Scientist: The target is a DUF1902 domain-containing protein from the Parcubacteria group: MENTPKKGQYRWLVFKKGEEWIAAALEFNIVEVGDDPKKVLYELEQSVRGYIEATSEIKDFRPQLVNQILNQSPEEEYEKLWYQLMERSQKREPVPSYVFDFGTRNLAVNA

The starting nanobody, numbered sequentially along its chain, is: EVQLVESGGGVVQPGGSLRLSCAASGFTFDFHNMYWYRQAAGIERELIASISDGGTTKYVDSVKGRFTISRDNSENTMYLQMNSLRAEDTGLYYCAKLYGAPDDPDPVPDPSLLVWGQGTLVTVSS

Structure prediction before any mutation:
């Protein structure tokens, strides 16, 4: 999937590593960390929203820049966990206890 | 633990109305699309309505104009308002959520990836 400033989606996941909860948006490599998994997820959403809004202010938005900003290669740790969770879902296995939640979210475009 | 609990089913005459509820827990309700399915006797479950995490709704043609899906994210609850009910609407109504990412922006979910409630029975008869 290729994101543009007007259309796309991102994969998100929230998991515990050590004593902390990590929320990550994979296509942007945006990460929030804290001690409350619901709070870090909403902070992640706010960070993603701010990131997308900032890209709307970039003039001369060339294709190479779009990929650097909106279609980053995810950090390997997060993408490996994503595919593990997708595989478990296909087998109808429970989410591991160290994972709070995961999913996709559409890029909201407010023109 | 994901839990989805439907309620509001019952017996109603043709032309009548019912409002179904789906109470959700164990996941971040605001961040997930939600779905209503129904199952008539001897038929596979069918998708009838969907509502995205942003509130965008879609309906199958057989219920469009009669049913309204909605959500209250502050109460972790999804609703189905059913008006102008017909005998053909009789069946078991399920709410559902998708575990994995949808593959495209027009999300018809893969049923093998859905988490289901127990269902609530709607009977439309005179």
């Amino acid at each position: 999937m290729e994101n543009t400033p007007k259309k796309g989606q991102y994969r998100w996941l929230v998991f515990k590593k050590g004593e902390e909860w990590i929320a990550a948006a994979l296509e942007f490599n945006i990460v929030e960390v804290g001690d409350d998994p619901k709070k870090v997820l909403y902070e992640l959403e706010q960070s993603v929203r701010g990131y997308i809004e900032a890209t709307s202010e970039i003039k001369d938005f060339r294709p190479q820049l779009v990929n650097q900003i909106l279609n980053q290669s995810p950090e390997e740790e997060y993408e490996k966990l994503w595919y593990q969770l997708m595989e478990r879902s296909q087998k109808r296995e429970p989410v591991p206890s160290y994972v709070f939640d995961f999913g996709t979210r559409n890029l909201a475009v407010n023109a | 633990e994901v839990q989805l609990v439907e309620s509001g089913g019952g017996v109603v005459q043709p032309g009548g109305s019912l409002r179904l509820s789906c109470a959700a827990s164990g996941f971040t309700f605001d961040f997930h699309n939600m779905y209503w399915y129904r199952q008539a006797a001897g038929i596979e479950r069918e998708l009838i309505a969907s509502i995205s995490d942003g509130g965008t709704t879609k309906y199958v043609d057989s219920v469009k104009g009669r049913f309204t899906i909605s959500r209250d994210n502050s109460e972790n609850t999804m609703y189905l308002q059913m008006n102008s009910l017909r005998a053909e609407d009789t069946g078991l109504y399920y709410c559902a959520k998708l575990y994995g990412a949808p593959d495209d922006p027009d999300p018809v979910p893969d049923p093998s990836l859905l988490v289901w409630g127990q269902g609530t029975l709607v009977t439309v008869s005179s």

Colleague: All the structures and binding outcomes here are computed predictions rather than measurements.

Scientist: Is complex formation favoured or disfavoured by Phe31Arg + Tyr99Asn in the binder?

Colleague: Strongly disfavoured, the prediction says. In the starting design, our first reference, Phe31 of CDR1 rests against target Trp12, Leu41, Tyr42, Glu45 and Arg105, while Tyr99 of CDR3 meets target Ser89, Val95 and Phe102. Losing both rings probably removes important packing, though the mutant cannot be placed reliably on the target.

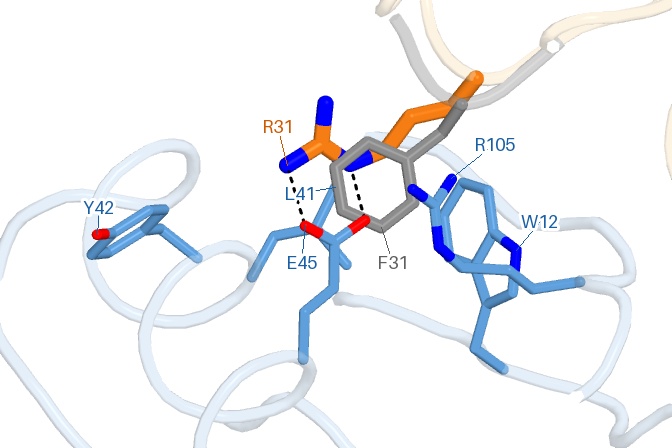
Phe31Arg is shown with the old side chain in gray, the new one in orange, and target Trp12, Leu41, Tyr42, Glu45 and Arg105 in blue. Throughout, dashed lines are the polar contacts of just the one model drawn; the text counts only contacts that most of the models share.

Scientist: What does Phe31Glu + Leu113His do to affinity?

Colleague: It lowers predicted affinity sharply, again with no dependable binding geometry. Glutamate is probably a poor substitute for a ring beside target Trp12, Leu41 and the acidic Glu45. However, the binder also loses Leu113, which lies against target Gln90, so the blame may be shared.

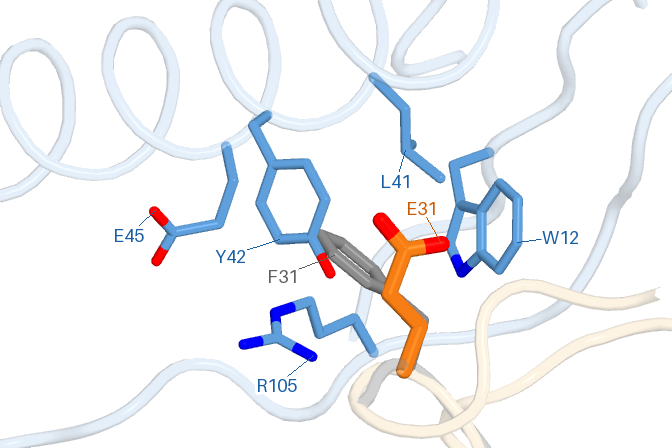
Phe31Glu is overlaid on the earlier pose, among target Trp12, Leu41, Tyr42, Glu45 and Arg105.

Scientist: Is the Gly100Ile + Pro102Ile mutant predicted to bind more strongly?

Colleague: Yes, much more strongly, and it becomes the reference. In CDR3, Gly100 only grazes the target, whereas Ile100 packs against target Trp82, Phe102 and Gly103. Binder position 102 loosens its contact with target Thr104. As the binder shifts, its Tyr99 gains a hydrogen bond to the backbone of target Val95 and its Ala101 reaches target Trp12, although its Asp30 and Leu114 lose contacts. Covering the aromatic patch plausibly helps, but neither substitution is tested alone.

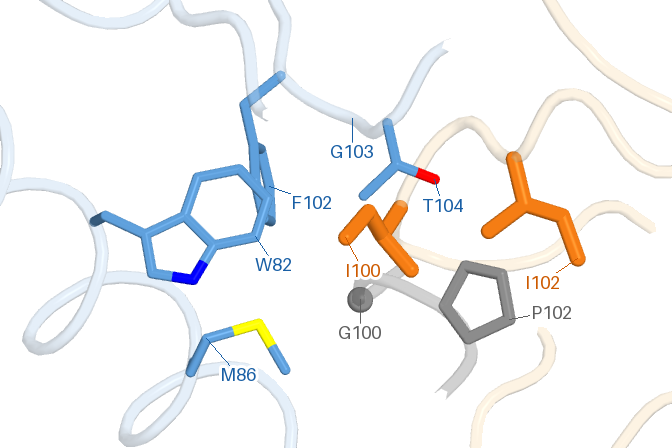
Gly100Ile + Pro102Ile appears beside target Trp82, Met86, Phe102, Gly103 and Thr104.

Scientist: Does Ile100Gly + Asp103Pro favour or disfavour the complex?

Colleague: It heavily disfavours the modelled complex. Glycine gives up nearly all the isoleucine's packing. Binder Asp103 has a salt bridge to target Arg105 and a hydrogen bond to the backbone of target Asn106, and proline trades these for contact with target Thr104. Either loss could matter.

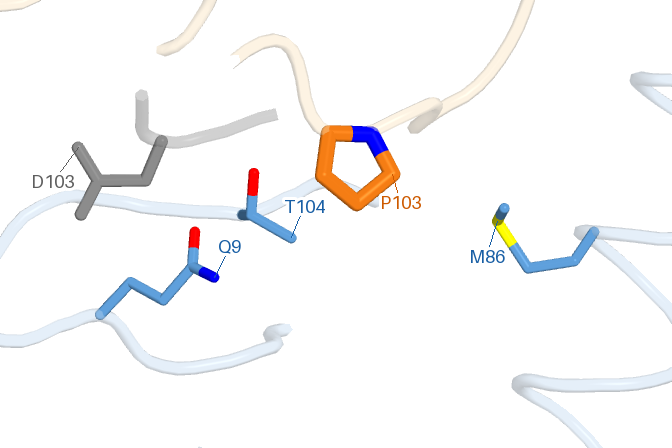
Asp103Pro is shown near target Gln9, Met86 and Thr104, with the old binder overlaid on the new pose.

Scientist: How does Thr28Ala + Leu98Asn affect affinity?

Colleague: It raises predicted affinity, and both substitutions are kept. In CDR1, Ala28 retains packing and a backbone hydrogen bond with target Asp101, but loses threonine's side-chain bond to it and the contacts with target Leu41 and Phe100. Binder position 98 has no lasting contact either way. The contacts do not explain the gain.

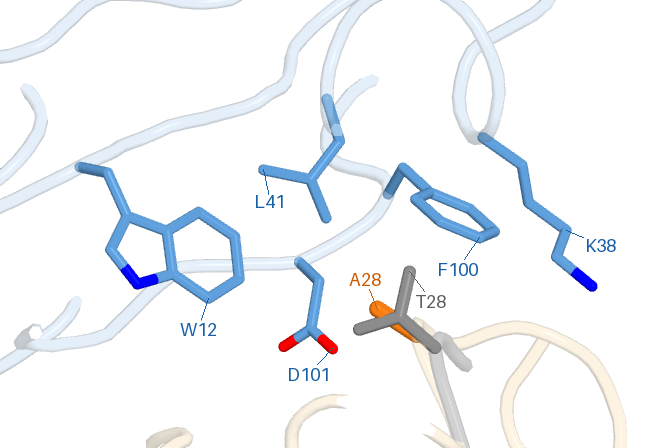
Thr28Ala sits among target Trp12, Lys38, Leu41, Phe100 and Asp101.

Scientist: Is Pro107Tyr + Val108Glu expected to strengthen binding?

Colleague: Yes, predicted binding is stronger, making this mutant the reference. Neither CDR3 position consistently touches the target before or after. An effect on the loop's shape is possible, but the contacts offer no explanation.

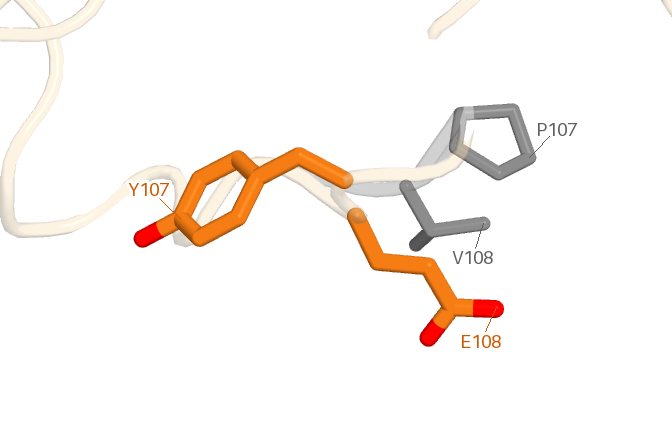
Pro107Tyr + Val108Glu is shown with the old binder overlaid on the new pose and no target residue near enough to draw.

Scientist: Is complex formation helped or hindered by Ala101Asp + Ile102Leu?

Colleague: Greatly hindered, by prediction. Like the alanine, the new aspartate lies against target Trp12 and forms backbone hydrogen bonds with the target strand at Phe102 and Thr104. Binder position 102 still only brushes target Thr104. With so little change in contacts, I suspect the cost of partly burying a charge beside tryptophan.

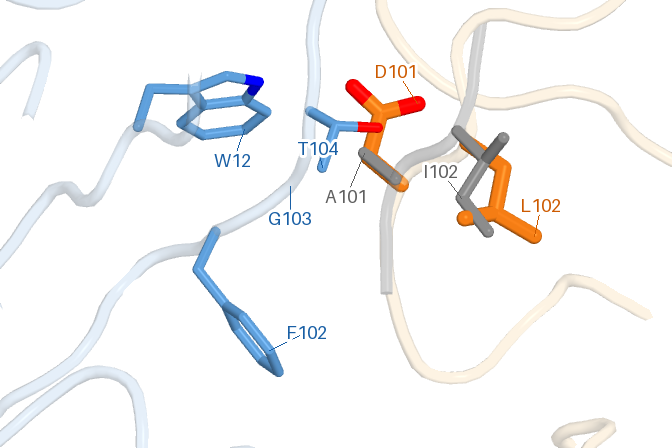
Ala101Asp + Ile102Leu lies alongside target Trp12, Phe102, Gly103 and Thr104.

Scientist: What happens to affinity with Phe27Pro + Phe31His?

Colleague: Computed affinity falls steeply. Binder His31 keeps contact with target Leu41 but loses Trp12, Glu45 and Arg105, suggesting that a smaller, more polar ring covers this patch poorly. Pro27 packs against target Phe100, which phenylalanine only skims, but may distort CDR1. Binder Ala28 also lets go of target Asp101, and binder Asp53 loses its salt bridge to target Arg105.

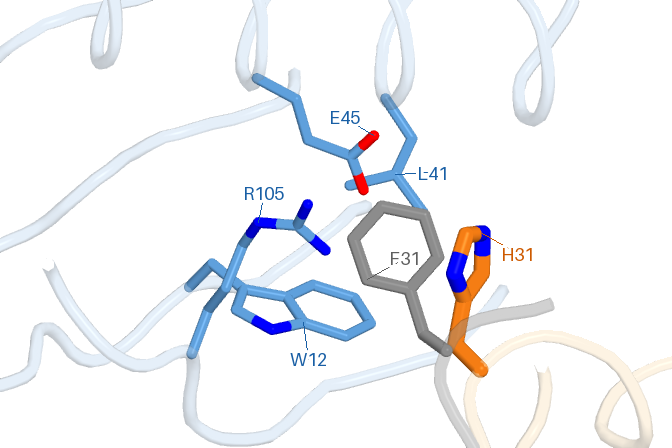
Phe31His is shown with target Trp12, Leu41, Glu45 and Arg105.

Scientist: Is the Tyr99Ala + Ala101Phe mutant predicted to bind more tightly?

Colleague: No, it is expected to bind far more weakly. Binder Tyr99 nestles against target Ser89, Glu93, Val95 and Phe102, hydrogen bonding to that loop's backbone, and alanine keeps none of this. The binder moves, and its Phe101 abandons the strand pairing to meet target Trp82, Met86, Phe102 and Gly103. Binder Ile100 loses much of its hold there, so the ring may be competing for the same patch.

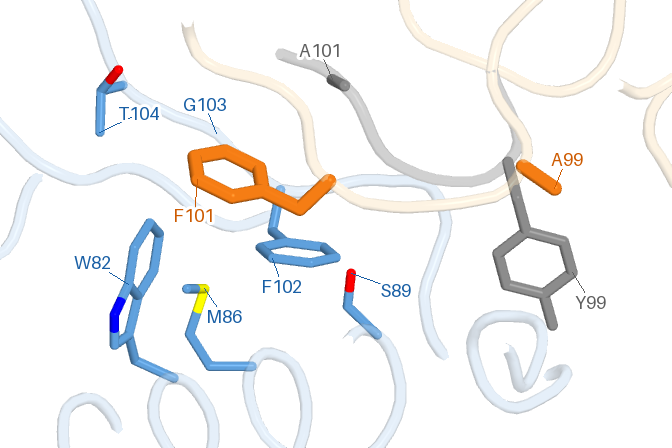
Tyr99Ala + Ala101Phe appears near target Trp82, Met86, Ser89 and Phe102, with the old binder overlaid on the new pose.

Scientist: Is the complex favoured or disfavoured by Asp103Leu + Leu113Thr?

Colleague: Markedly disfavoured in the prediction. Binder Leu103 still touches target Arg105, but cannot complement its charge and loses aspartate's hydrogen bonds to target Asn106. Binder position 113 makes only glancing contact before and after, so the aspartate seems the likelier loss, though that is unproven.

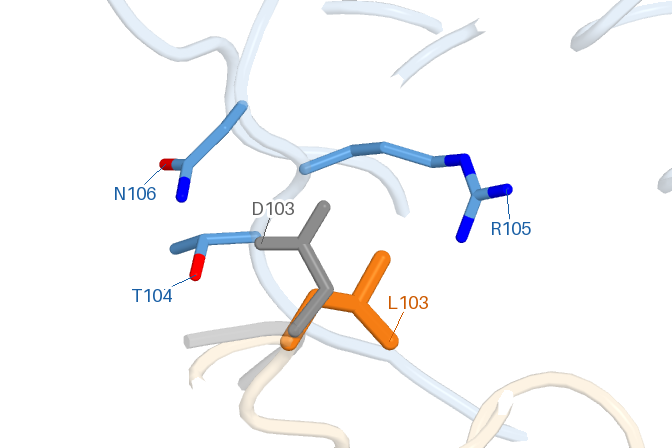
Asp103Leu faces target Thr104, Arg105 and Asn106.

Scientist: What does Phe27Ile + Asp53Tyr do to affinity?

Colleague: It lowers predicted affinity. Binder position 27 stays at the fringe, near target Phe100 and Asp101. In CDR2, tyrosine replaces the salt bridge to target Arg105 with a faint contact, and binder Phe31 loses touch with target Glu45. The missing charge pair is a plausible cause.

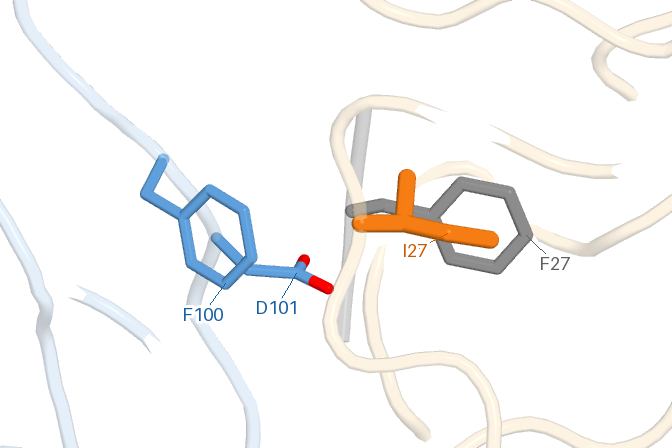
Phe27Ile is shown beside target Phe100 and Asp101.

Scientist: Should we expect stronger binding from Phe27Asn + Ile102Phe?

Colleague: No, the mutant is modelled as much weaker. Binder Asn27 settles against target Asp101, while neighbouring Ala28 loses its hydrogen bond there and meets target Lys38 and Phe100 instead. The new phenylalanine, like the isoleucine, hardly reaches target Thr104, and binder Ile100 exchanges target Trp82 for Met86. Either substitution may be unsettling its neighbours.

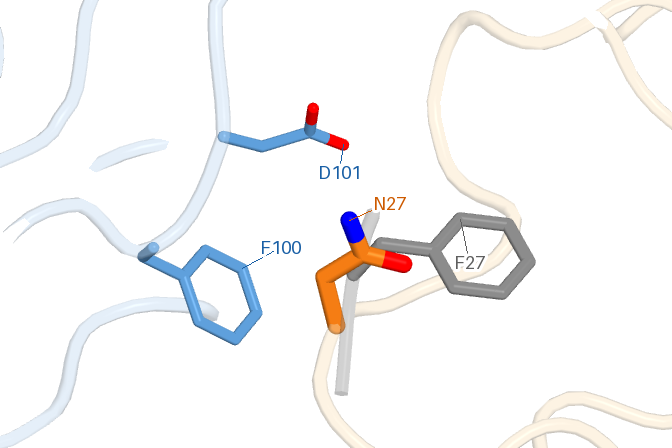
Phe27Asn appears next to target Phe100 and Asp101.

Scientist: Does Asp53Pro + Ala101Leu favour complex formation?

Colleague: It is predicted to disfavour it strongly, and no trustworthy arrangement emerges. Proline cannot supply the salt bridge to target Arg105, and leucine may be too bulky where alanine fits against target Trp12 and the strand. Both ideas rest on the reference's contacts alone.

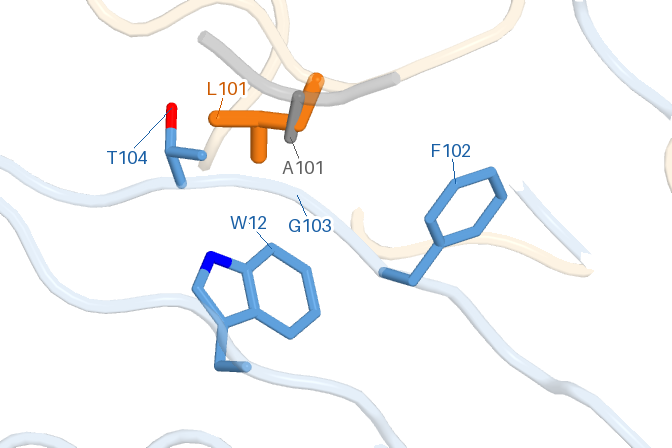
Ala101Leu is shown with target Trp12, Phe102, Gly103 and Thr104.

Scientist: How does affinity respond to Phe27Tyr + Ser112Gln?

Colleague: Predicted affinity holds steady, and the reference stays. Binder Tyr27 skims target Phe100 and Asp101 as phenylalanine does. Binder position 112 hydrogen bonds to target Arg92 through its backbone, which probably explains why glutamine serves as well as serine.

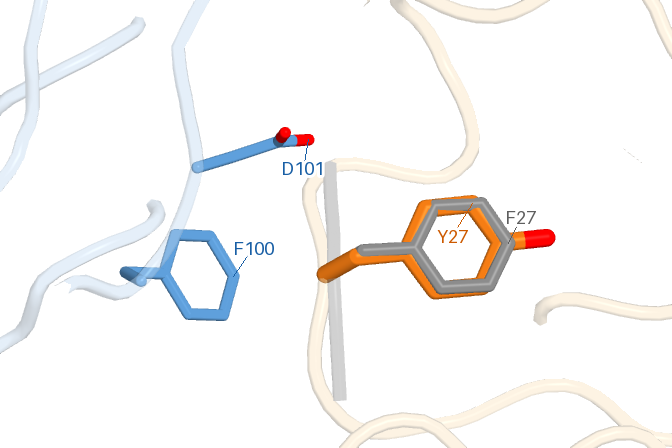
Phe27Tyr lies near target Phe100 and Asp101.

Scientist: Is the His32Lys + Tyr99Ser mutant predicted to bind more strongly?

Colleague: No, its computed binding is far weaker. In CDR1, lysine turns histidine's hydrogen bond with target Asp101 into a salt bridge, and also reaches target Trp12 and the backbone of target Phe102. But Ser99 scarcely meets the target, the binder shifts, and its Ile100 comes off target Trp82, Phe102 and Gly103. As with the alanine mutant, this suggests that Tyr99 helps seat its neighbour.

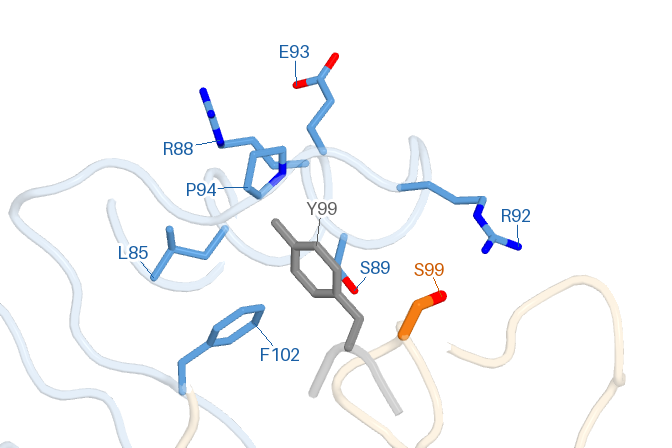
Tyr99Ser is shown among target Leu85, Arg88, Ser89, Arg92, Glu93, Pro94 and Phe102.

Scientist: Is complex formation favoured or disfavoured by Ala28Phe + Asp103Pro?

Colleague: Strongly disfavoured, as modelled. Binder Phe28 keeps the backbone bond to target Asp101 and spreads over target Trp12, Val14, Pro37, Lys38, Leu41 and Phe100. Binder Pro103 lies along target Thr104 to Asn106, with a backbone hydrogen bond to the latter, but lacks aspartate's charge and side-chain bonding. Either the added packing cannot repay that loss, or the ring itself crowds the site.

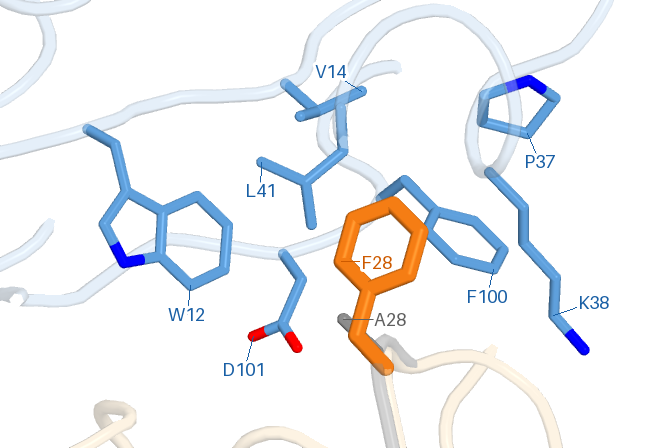
Ala28Phe sits among target Trp12, Val14, Pro37, Lys38, Leu41, Phe100 and Asp101.

Scientist: What does Phe27Leu + Asp103Arg do to affinity?

Colleague: It greatly reduces predicted affinity. Binder position 27 remains peripheral. Arg103 finds a salt bridge to target Glu45 and a backbone bond to target Thr104, but gives up target Asn106 and brings positive charge close to target Arg105. That arginine loses its contacts with binder Phe31 and Asp53, so repulsion may outweigh the new pairing.

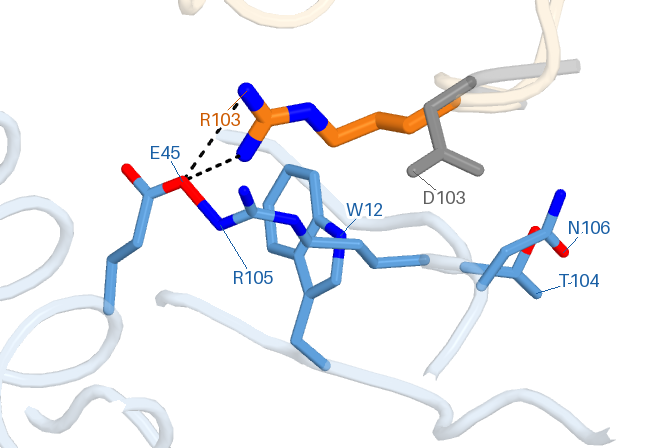
Asp103Arg is shown with target Trp12, Glu45, Thr104, Arg105 and Asn106.

Scientist: Which design comes out best overall?

Colleague: The one carrying Thr28Ala + Leu98Asn + Gly100Ile + Pro102Ile + Pro107Tyr + Val108Glu, predicted to bind far better than the start: EVQLVESGGGVVQPGGSLRLSCAASGFAFDFHNMYWYRQAAGIERELIASISDGGTTKYVDSVKGRFTISRDNSENTMYLQMNSLRAEDTGLYYCAKNYIAIDDPDYEPDPSLLVWGQGTLVTVSS

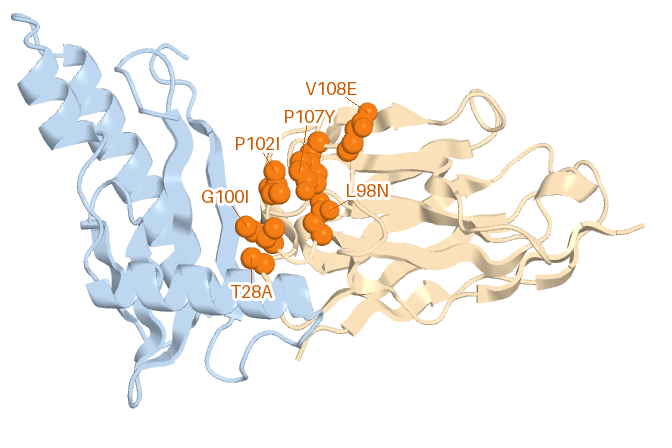
The whole final complex has the target in pale blue and the binder in pale orange, with side chains that differ from the start as orange spheres.

Scientist: So what does this target want from a binder?

Colleague: The predictions favour aromatic anchors on the binder: Phe31 against target Trp12 and Leu41, and Tyr99 packing and hydrogen bonding at the target loop around Glu93 and Val95. They favour a hydrophobic Ile100 over target Trp82 and Phe102, followed by a small Ala101 where the backbones pair. Acidic side chains at binder positions 53 and 103 suit the area around target Arg105 and Asn106, while binder Ala28 and His32 hold target Asp101, and the backbone of binder position 112 holds target Arg92.

They argue against replacing the anchors with small or polar residues, adding bulk or negative charge at binder position 101, removing either aspartate, or placing positive charge beside target Arg105. Because the substitutions come in pairs, each of these preferences is an inference. Extra contacts alone are a poor guide, since several mutants make new ones yet fare much worse, and a change away from the interface can improve predicted binding.